Target, adenylate kinase: MRIILLGAPGTGKGTQGKFITEKYNIPKISTGDILRESIYAQDTFGKMIQKTVEKGKLVSDKIVCDLIKIRIQKKDCINGFILDGFPRTIEQAHYLSNNKIKIDYVLEFIVPYKLILERISGRRIHLQSGRIYHIKFHPPKIENQDDLTGESLITREDDKKESVEKRLKEYEKLTHSVVNYYKNQKKIGNIKFFKINGINSSSIIKNQIEGILKKHF

Starting minibinder: MSSINGFGLWKEEVLELLYDAIQYVRNGKRPSAALRLIRLLFKFFKGLLSEGNARELEIHIEYFLSQPQSEENAKRLREILREVKAAQ

All structures and binding effects described here were predicted by computation, not measured in a laboratory.

The first candidate, Y24K in the binder's first helix, was predicted to stabilize the complex and became the parent. Lysine lay against target Tyr40, as tyrosine had, but the pose shifted. Binder Trp10 traded target Pro9 for Leu174, while binder Tyr19 and Phe44 reached target Arg156 and Val59, respectively. The benefit may have come from this resettling.

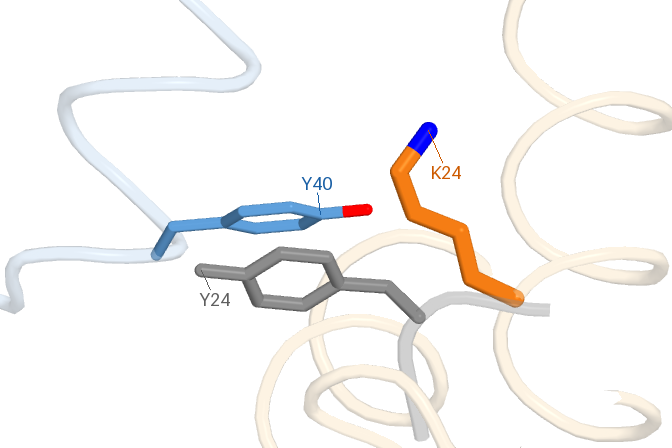
Y24K beside target Tyr40, with the old binder laid onto the new pose, the old side chain in gray, the new one in orange and the target in blue. Throughout, dashed lines are the polar contacts of just the one model drawn; some don't hold up in repeat predictions, and the text doesn't count them.

R26K, further along that helix, was superior by the score and was carried forward with Y24K. Arginine had hydrogen-bonded to the backbone of target Gln128, whereas lysine found no lasting partner. The contacts did not explain the improvement.

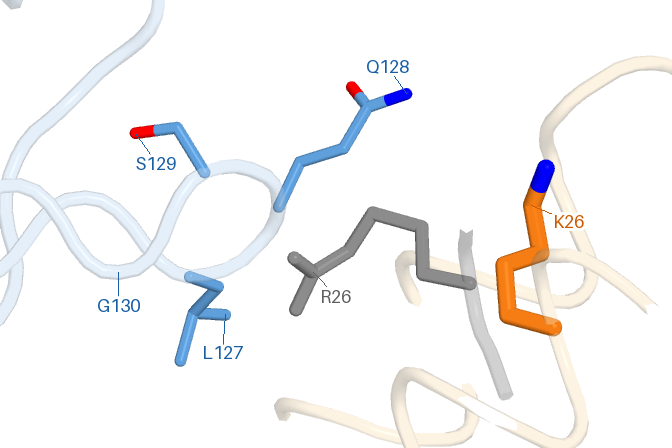
R26K with target Leu127, Gln128, Ser129 and Gly130.

In the binder's N-terminal loop, G6E was predicted to destabilize the complex. Glycine's backbone had hydrogen-bonded to target Gln92 and to the backbone of target Val59; glutamate instead rested against target Leu58. New contacts from binder Ser3 and Ile4 did not compensate. A side chain here probably kept the main chain from approaching closely.

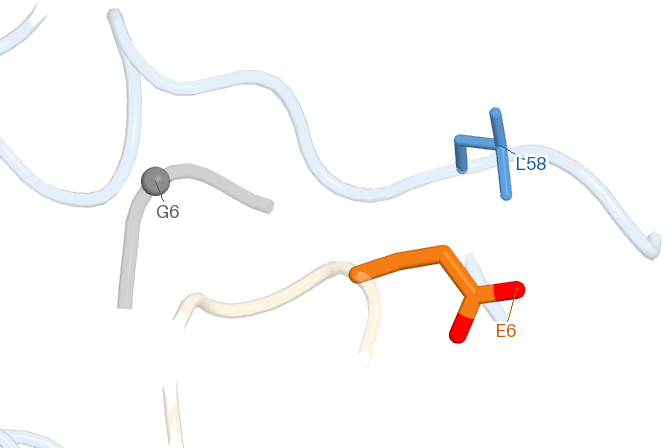
G6E beside target Leu58, with the old binder laid onto the new pose.

The neighboring mutation N5F was far inferior to the parent by the score. Asparagine had leaned on target Leu58, but with phenylalanine the binder could not be placed reliably. The ring may have been too bulky for this loop, though the uncertain pose left that unresolved.

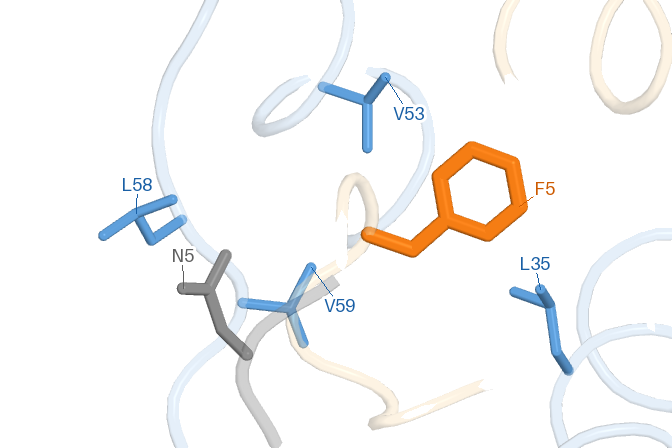
N5F laid onto the parent's pose, with target Leu35, Val53, Leu58 and Val59.

H60F, in the binder's third helix, was predicted to destabilize the complex greatly. Histidine had packed against target Leu127, which phenylalanine only grazed. An aromatic ring alone was apparently insufficient, even beside a leucine.

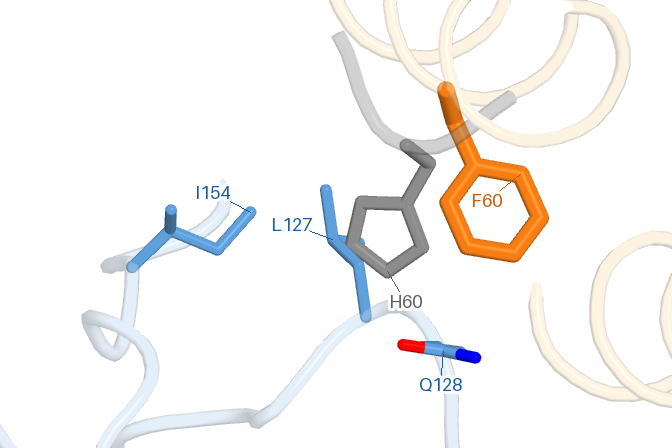
H60F with target Leu127, Gln128 and Ile154.

Reversing a charge in the first helix with E16R gave a far inferior candidate by the score. Neither side chain held a steady contact with the target, and some packing was even gained elsewhere, so direct contacts offered no explanation. Longer-range repulsion from target Arg156 was one possibility.

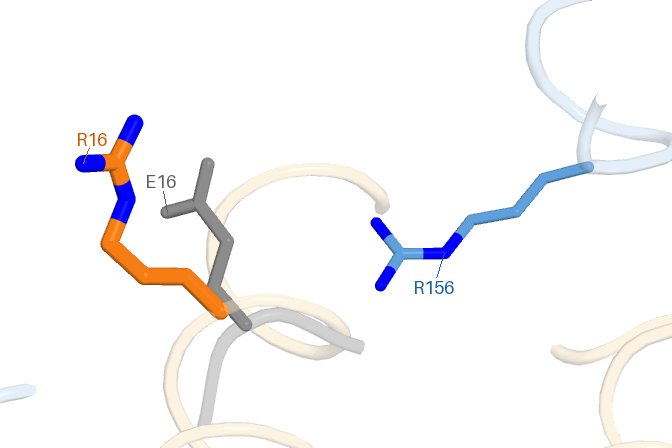
E16R with target Arg156.

For G52E, in the third helix, the prediction was a much less stable complex. Glycine had just brushed target Glu157, and the candidate had no dependable pose. Glutamate may have brought both unwanted bulk and a like charge up to that acidic residue.

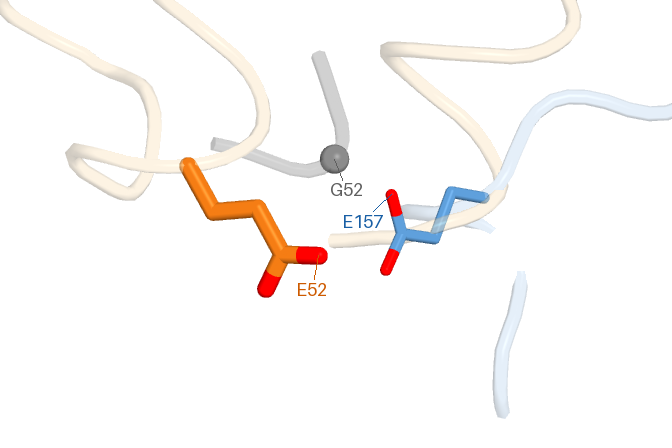
G52E laid onto the parent's pose, beside target Glu157.

K11W, at the start of the first helix, was also predicted to destabilize the complex strongly. Lysine had formed a salt bridge with target Asp158. Tryptophan still touched that residue and hydrogen-bonded to it, suggesting that a bulky, neutral donor could not replace the charge pair.

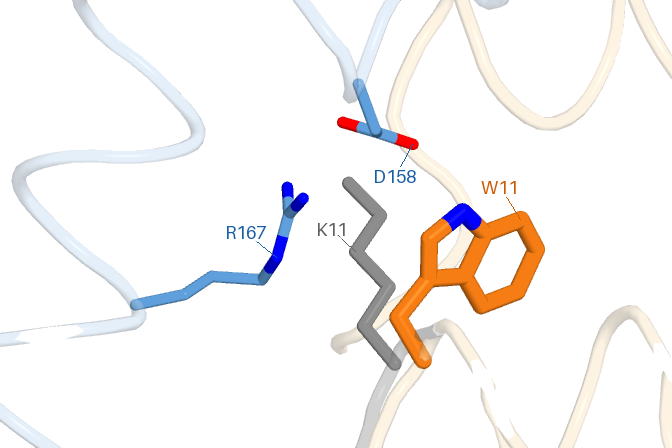
K11W with target Asp158 and Arg167.

By the score, E13Q in the same helix was inferior. Glutamate's salt bridge with target Arg88 disappeared, and glutamine made only glancing contact with target Gly85. Because the two side chains are similar in size, the lost charge was the likely cause, and added packing elsewhere did not offset it.

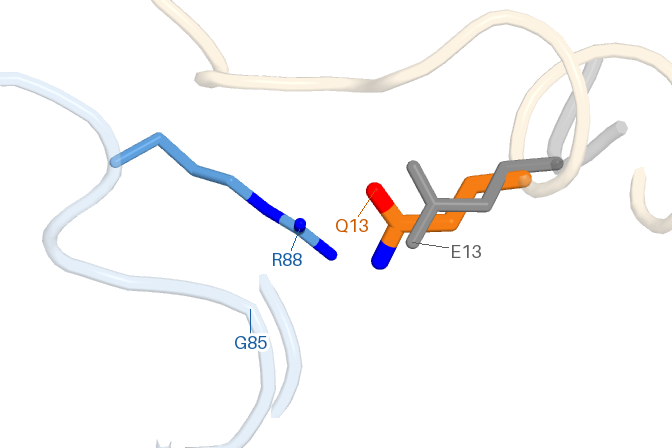
E13Q with target Gly85 and Arg88.

K24M revisited binder position 24 and was predicted to destabilize the complex. Methionine kept the contact with target Tyr40, while binder Glu56 lost a hydrogen bond to the backbone of target Glu157. Tyrosine, lysine and methionine all met the same ring, so lysine's advantage may have lain in its charge or its effect on the pose.

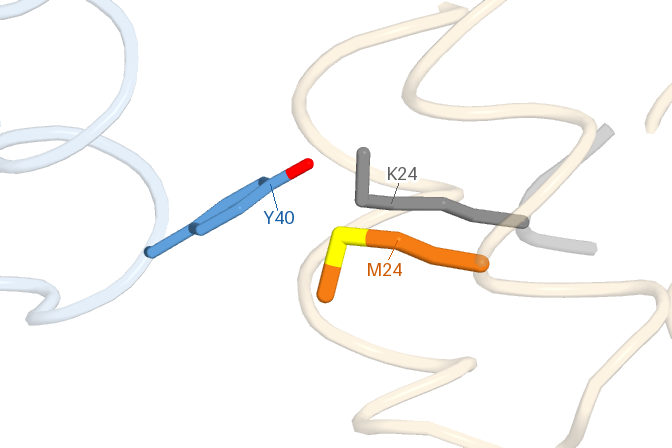
K24M beside target Tyr40.

Shortening a third-helix side chain with H60A left the candidate far inferior by the score. Alanine lost the contact with target Leu127, and binder Arg36 lost its hydrogen bond to the backbone of target Tyr40. Together with H60F, this suggested that position 60 needed to sit firmly against the target's leucine.

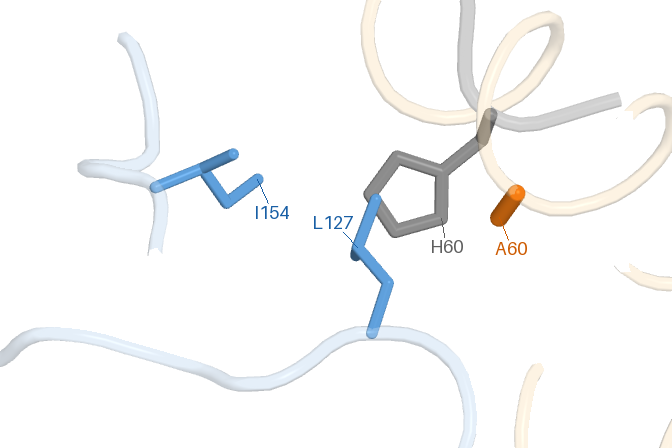
H60A with target Leu127 and Ile154.

One helical turn away, Y63Q was predicted to make the complex less stable. Both side chains were peripheral, tyrosine skimming target Glu151 and glutamine skimming target Leu127. Binder Leu15 gained contact with target Asp158 as binder Met1 left target Leu174, but none of this clearly accounted for the result.

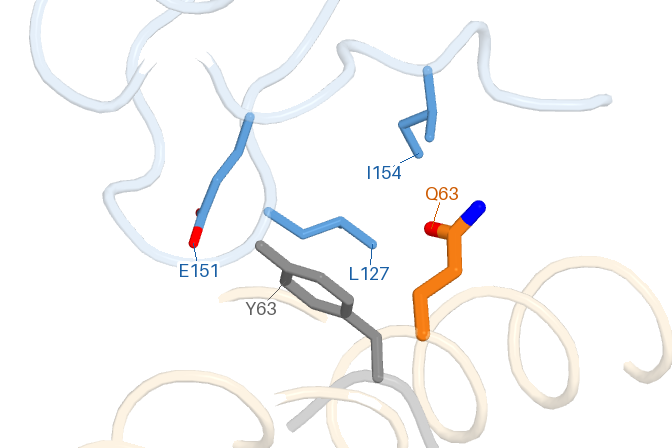
Y63Q with target Leu127, Glu151 and Ile154.

H60R was about level with the parent by the score and was not adopted. Arginine preserved the packing against target Leu127 and extended it to Gln128. It also came near the like charge of target Arg156, with which binder Glu56 formed a salt bridge while losing its bond to target Glu157. These effects may have canceled. Unlike phenylalanine and alanine, both tolerated residues were polar and held the leucine contact.

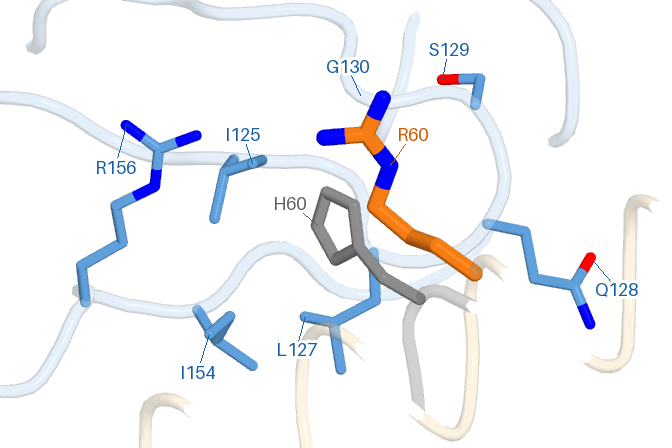
H60R with target residues including Leu127, Gln128 and Arg156.

N27G, late in the first helix, was predicted to destabilize the complex. Neither residue engaged the target consistently, although binder Arg36 lost its hydrogen bond to the backbone of target Tyr40. Glycine favors helices poorly and may have loosened this part of the binder.

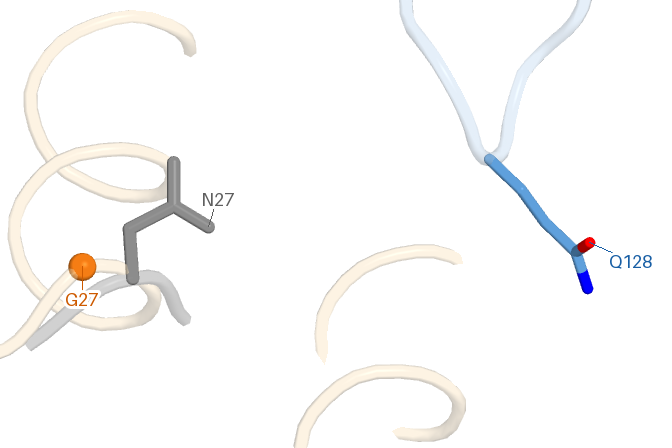
N27G with target Gln128.

In the second helix, F44W was inferior by the score. Phenylalanine had contacted target Val53, and tryptophan added target Leu35 and Val59. Other contacts formed too, though binder Met1 left target Leu174. The larger ring touched more of this hydrophobic patch but perhaps fitted it awkwardly.

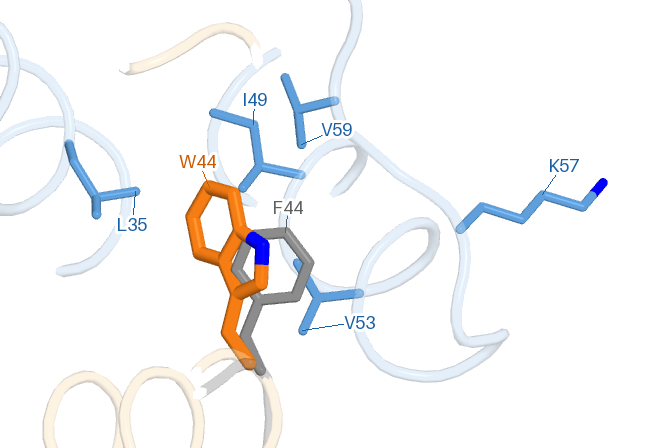
F44W among target Leu35, Ile49, Val53, Lys57 and Val59.

At the same position, F44M was predicted to stabilize the complex and was kept. Methionine retained target Val53 and added Leu35. Elsewhere, binder Leu9 and Lys11 gained packing, while binder Trp10, Arg36 and Glu56 lost contacts. Since tryptophan had also reached target Leu35, methionine's advantage probably came from a flexible chain that could adapt to the patch.

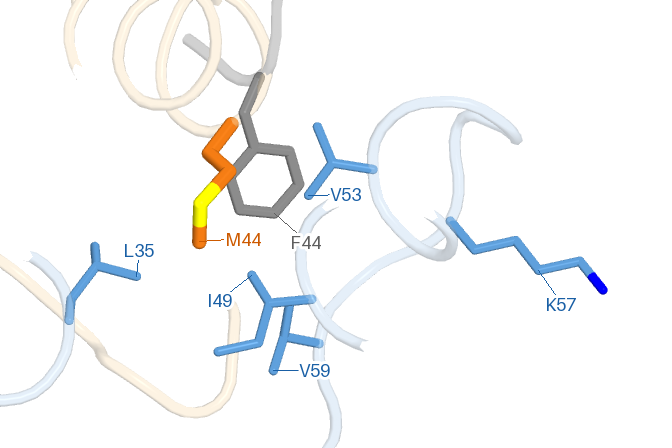
F44M among target Leu35, Ile49, Val53, Lys57 and Val59.

The best design overall carried Y24K/R26K/F44M. It was far superior to the start by the score, and its interface was predicted with confidence.

Final sequence: MSSINGFGLWKEEVLELLYDAIQKVKNGKRPSAALRLIRLLFKMFKGLLSEGNARELEIHIEYFLSQPQSEENAKRLREILREVKAAQ

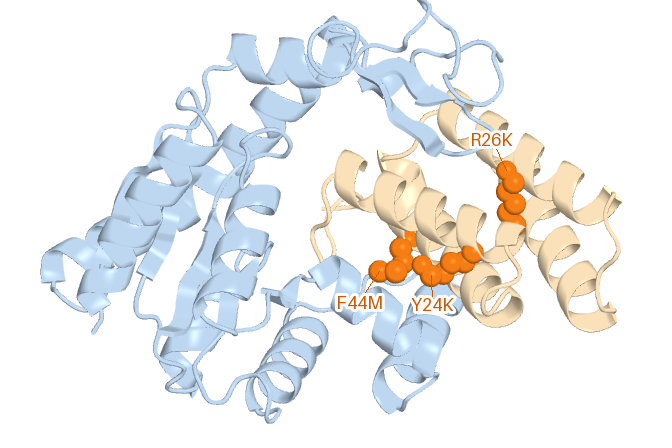
The whole final complex, with the target in pale blue, the binder in pale orange and the Y24K/R26K/F44M side chains as orange spheres.

The predictions favored a binder whose N-terminal loop lay close against the target, with Asn5 rather than a bulky ring and with backbone hydrogen bonds from Gly6 and Gly8. Two binder aromatics, neither of them varied, appeared to anchor this loop: Phe7 against target Thr31, Leu35, Ile49, Val59, Val64 and Leu67, and Trp10 against target Pro9, Tyr171, Leu174 and Thr175.

Along the first helix, the predictions favored complementary charges, with binder Lys11 paired to target Asp158 and binder Glu13 to target Arg88. In the final model, binder Glu12 and Asp20 also bridged to target Arg167 and Arg36, respectively. Lysine was preferred at binder position 24, against target Tyr40, and at position 26, where it hydrogen-bonded to the backbone of target Gln128 in the final model.

The second helix presented Leu37, Leu40 and a flexible Met44 to the hydrophobic surface around target Leu35, Ile39 and Val53, while binder Arg39 and Lys43 paired with target Glu54. In the third helix, histidine or arginine suited position 60, although His60 was not among the final model's steady contacts.

The predictions disfavored neutralizing binder positions 11 or 13, reversing the charge at 16, replacing Gly6 or Gly52 with glutamate, and enlarging position 44 to tryptophan. They also favored keeping binder Asn27 and Tyr63, even though these had little or no contact with the target.